# Swapping antibody side chains against a Haemonchus placei protein

The starting design was an antibody Fv directed at an HTH CENPB-type domain-containing protein from Haemonchus placei, possibly just one domain of it.

Target: MRVLNFKRLSALLREKVMEATEQGLTLSYAIVRHMAVRLNREHRLNEDFRASKSWIAKFVLECGGD

Starting design: VH: QVQLVQSGAEVKKPGSSVKVSCKASGGTSSSSTDSWVRQAPGQGLEWMGWISPEFGKINYAQKFQGRVIITADESSNTAYMELNSLKSEDTAVYYCAKRIVSSYYVSGKRTYTQKVIWGQGTMVTVSS VL: DIVLTQTPLSLPVSLGDQASISCRSSQSAPRFFGKIFLHWYLQKPGQSPKLLIYKVSNRASGVPDRFSGSGSGTDFTLKISRVEAEDLGVYFCSQQSPSSRITFGAGTKLELK

Structure prediction before any mutation:
Amino acid sequence: MRVLNFKRLSALLREKVMEATEQGLTLSYAIVRHMAVRLNREHRLNEDFRASKSWIAKFVLECGGD
Amino acid sequence: QVQLVQSGAEVKKPGSSVKVSCKASGGTSSSSTDSWVRQAPGQGLEWMGWISPEFGKINYAQKFQGRVIITADESSNTAYMELNSLKSEDTAVYYCAKRIVSSYYVSGKRTYTQKVIWGQGTMVTVSS
Amino acid sequence: DIVLTQTPLSLPVSLGDQASISCRSSQSAPRFFGKIFLHWYLQKPGQSPKLLIYKVSNRASGVPDRFSGSGSGTDFTLKISRVEAEDLGVYFCSQQSPSSRITFGAGTKLELK
């Protein structure tokens, strides 16, 4: 259940990142973190999500080959 | 489907401030950014800045840095542009514009399309 | 910031003519993930601007295929294959920088002879 909620957050965040690049926005760690925190709250996914540097770095690694 | 309705025309004195509102109605499920653009009578378009609460970003044109404040109230779907220390050369129509990105699939590949919706414009006249 | 120079500033035409409008950037157009964020807008008399072309060559929804955009580097072109009365107005190019700032060209007025 908890792993499933982080996978859903990552999927939503990936879609948001792609939309941001279509807007022509330059992405940074701060912007990615902002979107992650916002998506987690809006979708009520993970109560204890802290948007740690390691979590964001893992997400970026999983996206960034693209 | 998305419509932007701006606040009404204003007549201001030099040195004062103006705050123009831009209310979005209709669906906004796709990501978007809100720009403010002005047009002096008989002149071209001049970008002032944009805001995206979704991306946590605000940016201003260098010319307006320090005089313009752009904000958004997500609960009311309303963006605001405030211009301070008005001068006669600030007489213009002020537009809000929303860039919306949508996606759909073509042959199993996600394709993006863009739309820009403009408000009707707000005439701000600055005169002594 | 980037300066966009449009030529001509005024383009008189007859209905049915081909029209070509140039937008030249003062710097090579910056790329975001391999894409150039140069766009074209039409403003008809008394109306707000409307998006015609985004990212150099993509027509916005509802824009007829008589409109096409092309270009690279510093030189970009909007073409209208057969001008119709509804196409009259002022055309603006715009470009987005990597710092997410936007610049507009001065406009090209498409008008009847």

Every structure here was predicted, and every binding verdict was computed from those structures, not measured. Numbering runs sequentially along each chain.

The Fv sat across a helical surface and the target's Gly24–Leu27 loop. Heavy Phe55 rested against target Ala20, Gln23, Leu25 and Met35, while heavy Ser31, Thr33 and Arg99 hydrogen-bonded to target Gln23. Salt bridges joined heavy Glu54, Glu74 and Arg110 to target Lys16, Arg38 and Glu15, respectively, and light Lys35 and Lys55 to target Glu22.

Each mutant was built on and compared with the best design so far, the incumbent.

## Heavy E54L/Y112V, light F37Y

This mutant ranked worse. Heavy Leu54 could not keep the salt bridge to target Lys16, and heavy Val112 offered less surface than the tyrosine that had lain against target Met18 and Glu22. No reliable pose emerged, leaving the cause uncertain.

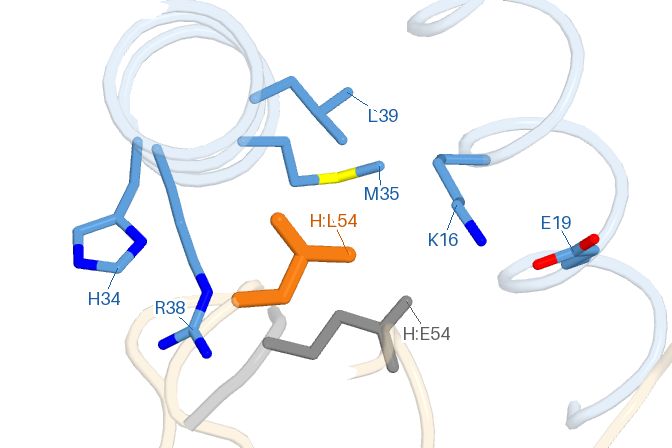
Heavy E54L near target Lys16, Glu19 and Arg38, with the old side chain gray, the new one orange and target residues blue. Only one of the repeated predictions is pictured each time, with dashes for its possible hydrogen bonds; some don't hold up in repeat predictions, and the text doesn't count them.

## Heavy G56R/V101A

The pair was predicted to be severely damaging. Arginine added bulk where heavy Gly56 had made a backbone hydrogen bond to target His34, and alanine shortened heavy Val101, which had touched target Glu19, Glu22 and Gln23. Without a trustworthy pose, crowding and lost packing remained guesses.

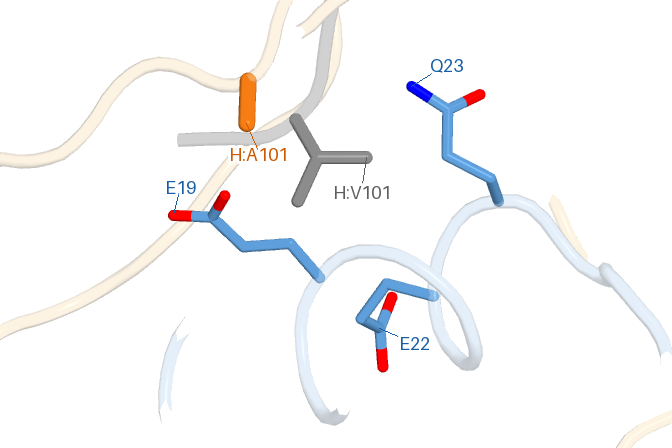
Heavy V101A, laid onto the earlier pose, with target Glu19, Glu22 and Gln23.

## Heavy F55I, light F37R

These swaps underperformed badly in silico. Both removed aromatic rings, one beside target Leu25 and Met35, the other along target Glu22 through Gly24. The mutant could not be placed confidently, so neither loss could be singled out.

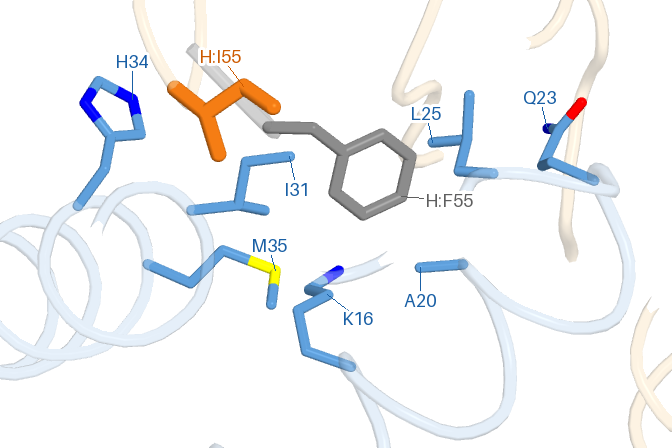
Heavy F55I, laid onto the earlier pose, near target Ala20, Leu25 and Met35.

## Heavy F55I/R110A, light F32V

The model judged this mutant less likely to bind. Along with the heavy Phe55 ring, it removed the charge paired with target Glu15 and the light-chain ring against target Gly24. Its pose was also unresolved.

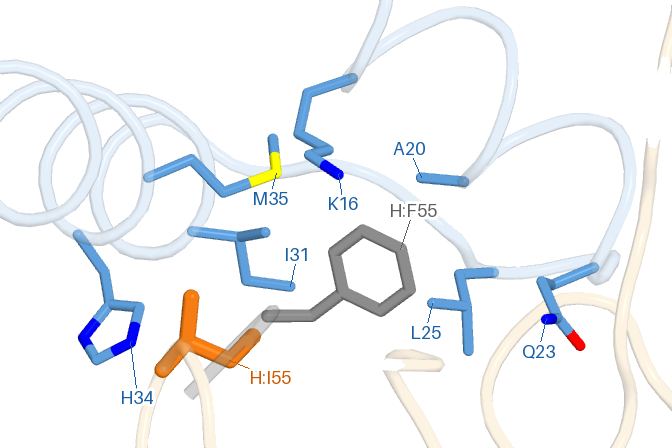
Heavy F55I on the earlier pose, with target Gln23, Leu25 and Met35.

## Heavy R99S/Y112D, light K55R

This combination ranked far worse, with no dependable pose. Heavy Arg99 had lain against target Gln23, which serine might not reach. Heavy Asp112 may have been repelled by target Glu22, although light Arg55 preserved the positive charge that had paired with that glutamate.

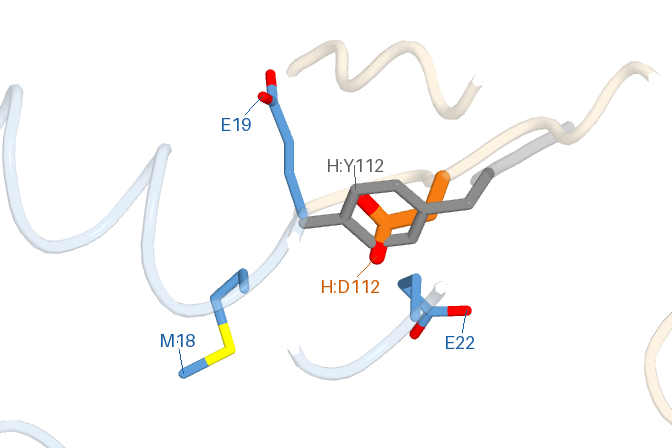
Heavy Y112D with target Met18, Glu19 and Glu22.

## Heavy S32P, light F32M

Predicted binding was worse. Heavy Ser32 had only grazed target Gln23, but proline could have distorted its loop, while methionine replaced the light-chain ring on target Gly24. No credible pose was available to check either idea.

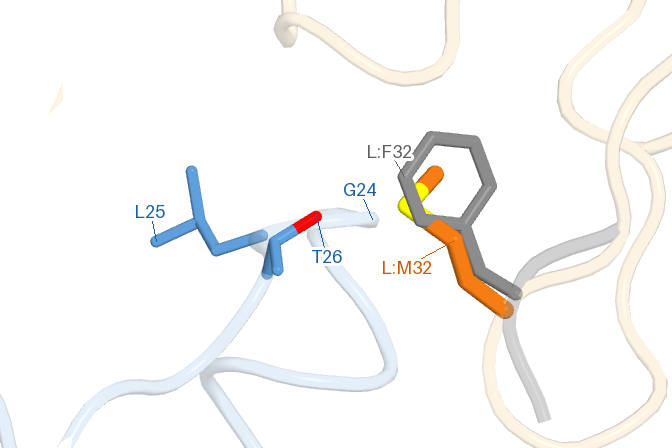
Light F32M, laid onto the earlier pose, beside target Gly24, Leu25 and Thr26.

## Heavy E54K/R99K

The two lysines underperformed in silico. Heavy Glu54 had paired with target Lys16 while sitting near the like-charged Glu19. Heavy Lys54 reversed this, pairing with Glu19 but approaching Lys16, so either charge apparently met a conflict. Heavy Lys99 still touched target Gln23, but the binder lost its backbone bonds to target His34 and salt bridge to Arg38.

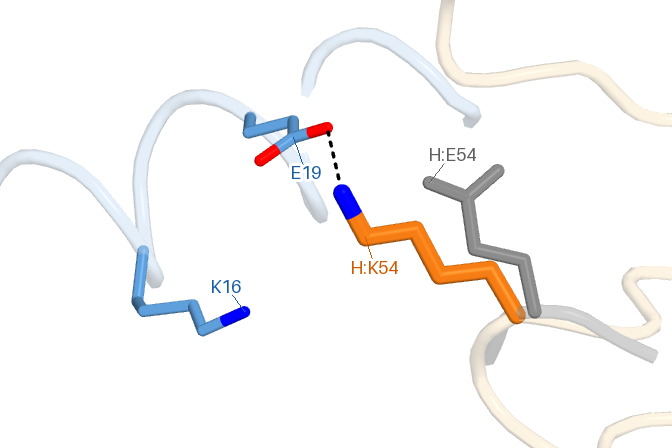
Heavy E54K with target Lys16 and Glu19, the old binder laid onto the new pose.

## Heavy E54W/K57M, light P30V

This mutant was predicted to bind better and became the incumbent. Heavy Trp54 gave up the salt bridge but spread across target Lys16, Met35, Arg38 and Leu39. A broad, uncharged ring can cover both hydrophobic residues and the aliphatic stems of charged ones.

Heavy Met57 settled against target Leu25 and Ile31, where lysine had merely brushed Ile31. Light position 30 made no lasting contact before or after, though neighboring light Arg31 gained hydrogen bonds to target Gly24 and Thr26. Added hydrophobic packing plausibly helped, but no swap was tested alone.

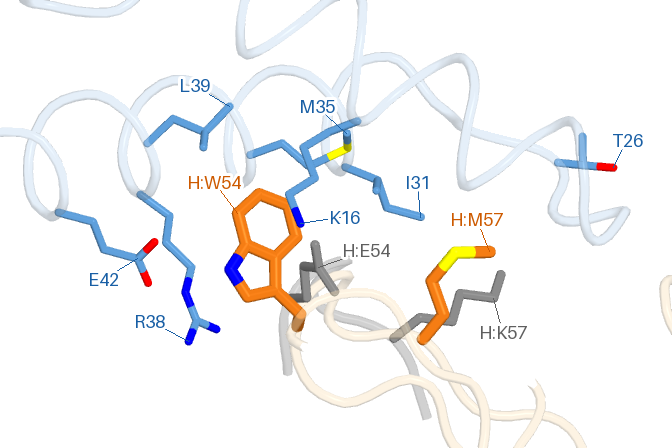
Heavy E54W/K57M with target Lys16, Ile31, Met35, Arg38 and Leu39.

## Heavy F55Y/M57S/R110Y

The mutant ranked worse than the new incumbent. Heavy Tyr55 kept most of the ring's packing and added hydrogen bonds to the target backbone at Lys16 and Ala20. However, heavy Ser57 let go of target Leu25 and scarcely reached Ile31, and heavy Tyr110 lost target Glu15. The new bonds apparently did not compensate.

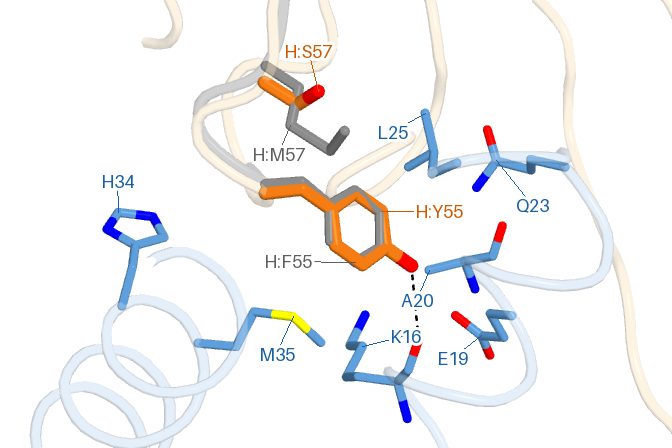
Heavy F55Y/M57S near target Lys16, Ala20, Leu25 and Met35.

## Heavy F55K, light F32K

These swaps were predicted to be damaging. Heavy Lys55 left the patch around target Ala20, Leu25 and Met35 for His34, suggesting that a charge suited that hydrophobic surface poorly. Light position 32, out of steady contact in the incumbent, now just skimmed target Gly65 and Asp66.

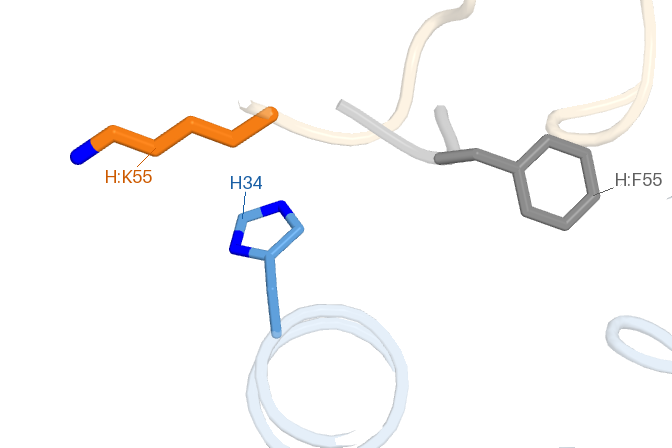
Heavy F55K with target His34, the old binder laid onto the new pose.

## Heavy S32I, light F33L

By the model, binding became less likely. Light Phe33 had rested on target Asp66 in the incumbent, and heavy Ser32 had grazed target Gln23; neither replacement held a contact. Heavy Arg99 also stopped packing against target Gln23, so the swaps may have loosened their surroundings.

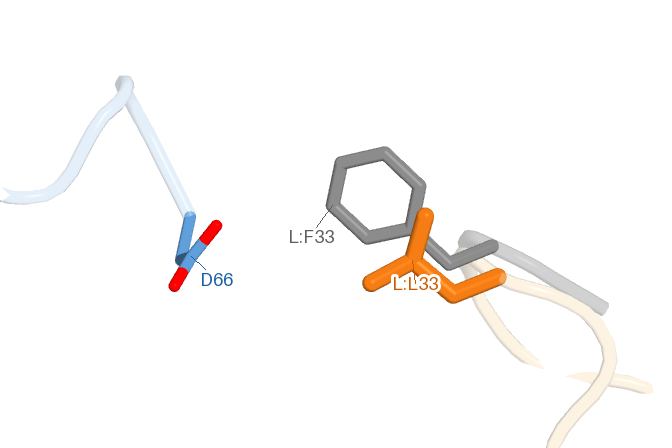
Light F33L with target Asp66.

## Heavy F55M/G56N, light S100N

This trio was predicted to be tolerated, ranking about level with the incumbent, which stayed. Heavy Met55 still covered target Ala20, Leu25 and Met35, suggesting that a flexible hydrophobe could stand in for the ring. Heavy Asn56 leaned on target His34, and light Asn100 bonded to the target Thr26 backbone. Lost hydrogen bonds to target Glu22 and Gly24 may have offset those gains.

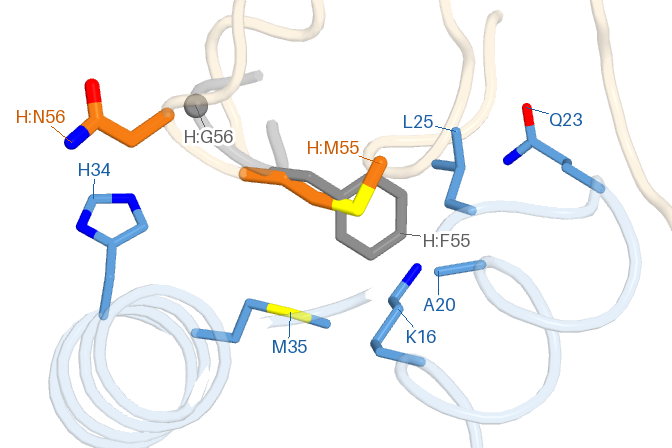
Heavy F55M/G56N near target Ala20, Leu25, His34 and Met35.

## Heavy W54E/Y112K

This mutant was predicted to bind far worse. Restoring glutamate removed the broad ring over target Met35 and Leu39, while lysine displaced the tyrosine against target Met18 and Glu22. No firm pose emerged, and the two effects could not be separated.

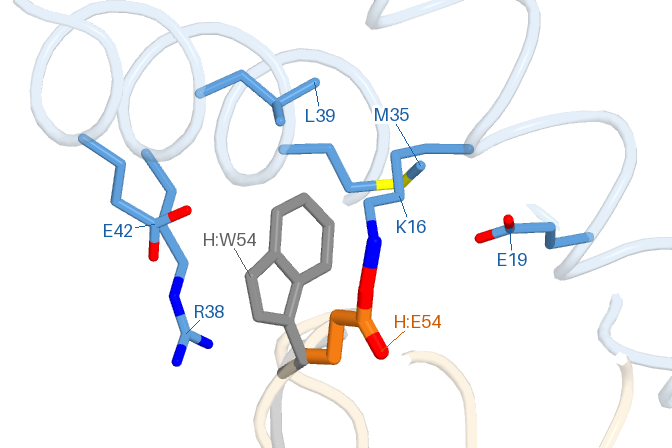
Heavy W54E near target Lys16, Met35, Arg38 and Leu39.

## Heavy R110I, light F32L

The ranking was essentially unchanged, and the incumbent stayed. Heavy Ile110 abandoned the salt bridge to target Glu15, while light position 32 remained without a steady partner. That bridge therefore seemed dispensable, as solvent-exposed charge pairs often are.

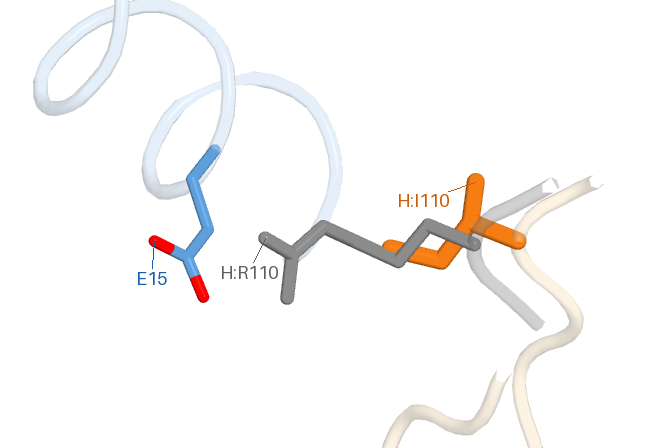
Heavy R110I with target Glu15.

## Heavy S52A, light F37I

The pair outperformed the incumbent in silico and replaced it. Heavy Ala52 only brushed target Leu25, as serine had. Light Ile37 gave up the ring's packing along target Glu22 through Gly24, and light Arg31 lost its hydrogen bonds to the target loop. The contacts did not explain the gain.

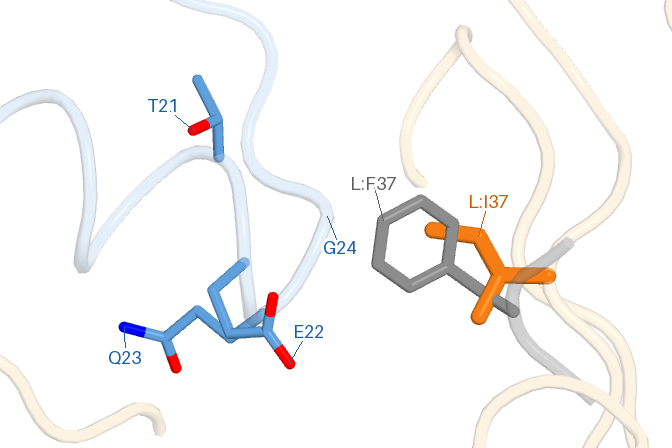
Light F37I beside target Thr21, Glu22, Gln23 and Gly24.

## Heavy V101K/R110S

These swaps ranked worse. Heavy Lys101 formed a salt bridge with target Glu19 but surrendered valine's packing on target Glu22 and Gln23, and heavy Tyr112 also slipped off Glu22. Heavy Ser110 lost target Glu15. Since losing that bridge had been tolerated earlier, disrupted packing was the likelier cause.

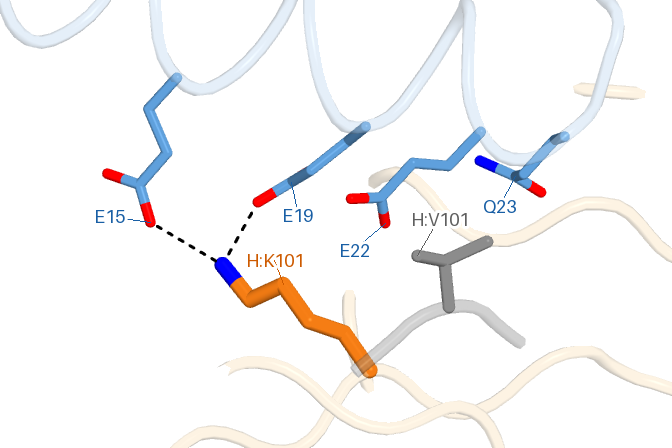
Heavy V101K with target Glu15, Glu19, Glu22 and Gln23.

## Heavy S29F/M57Q, light V30L

The mutant underperformed in silico. Heavy Gln57 kept target Ile31 and bonded to the Thr26 backbone, but no longer covered Leu25. Neither other swapped position held a contact before or after, so a polar group may have been a poor trade for methionine's packing.

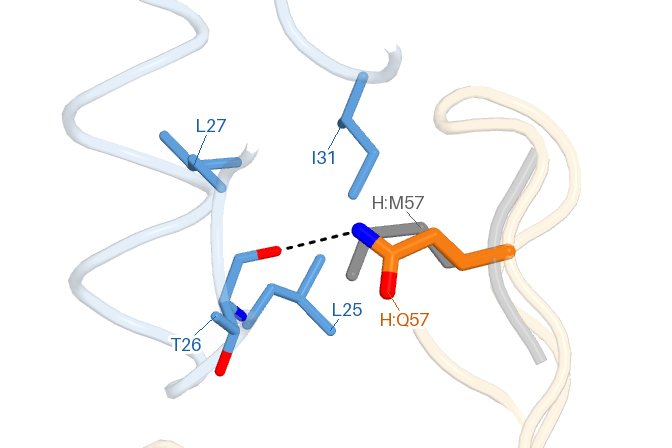
Heavy M57Q with target Leu25, Thr26, Leu27 and Ile31.

## Heavy F55I/M57S

Binding was predicted to be worse. Heavy Ile55 kept target Leu25 and Met35 but exchanged Ala20 for Ile31, while heavy Ser57 lost its hold entirely. Heavy Trp54 shifted from target Arg38 and Leu39 toward Glu19 and Ala20, suggesting that these neighboring side chains positioned one another.

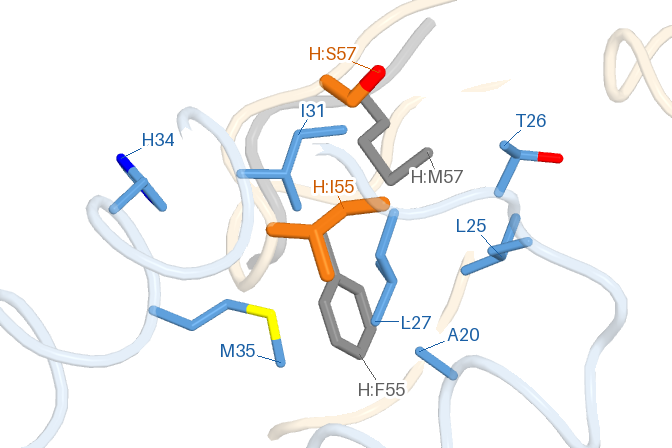
Heavy F55I/M57S near target Ala20, Leu25, Ile31 and Met35.

## The final design

The best design carried heavy S52A/E54W/K57M and light P30V/F37I. It ranked far better than the start, with a moderately confident predicted interface.

Final design: VH: QVQLVQSGAEVKKPGSSVKVSCKASGGTSSSSTDSWVRQAPGQGLEWMGWIAPWFGMINYAQKFQGRVIITADESSNTAYMELNSLKSEDTAVYYCAKRIVSSYYVSGKRTYTQKVIWGQGTMVTVSS VL: DIVLTQTPLSLPVSLGDQASISCRSSQSAVRFFGKIILHWYLQKPGQSPKLLIYKVSNRASGVPDRFSGSGSGTDFTLKISRVEAEDLGVYFCSQQSPSSRITFGAGTKLELK

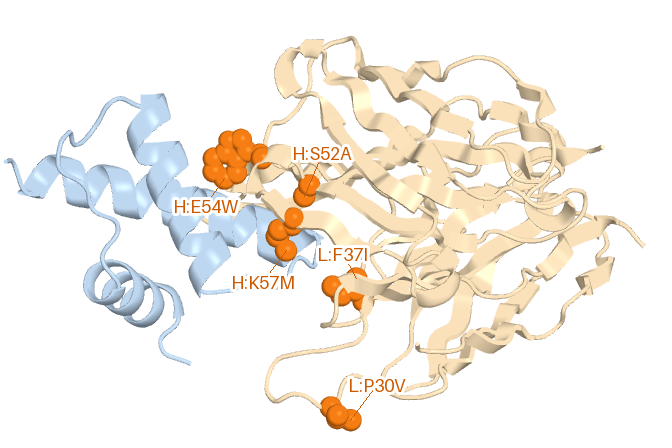
The whole final complex, with the target pale blue, the binder pale orange and side chains changed from the start as orange spheres.

## What this target wants

The predictions favored hydrophobic coverage from heavy CDR2: tryptophan at 54 across target Lys16, Met35, Arg38 and Leu39; phenylalanine, or possibly methionine, at 55 over target Ala20, Leu25 and Met35; and methionine at 57 against target Leu25 and Ile31.

Around this core, the favored design kept heavy Val101 and Tyr112 against target Glu22, small polar heavy Ser31 and Thr33 bonded to target Gln23, and salt bridges from light Lys55 to target Glu22 and heavy Glu74 to target Arg38. It accommodated isoleucine at light 37, and a charge at heavy 110 appeared optional.

Because swaps came in groups, individual preferences remained inferences. The predictions disfavored mutants that put a charge at heavy 54 or 55, isoleucine at heavy 55 or a polar residue at heavy 57, and those that replaced heavy Val101 or Tyr112. New hydrogen bonds and salt bridges generally did not make up for lost packing.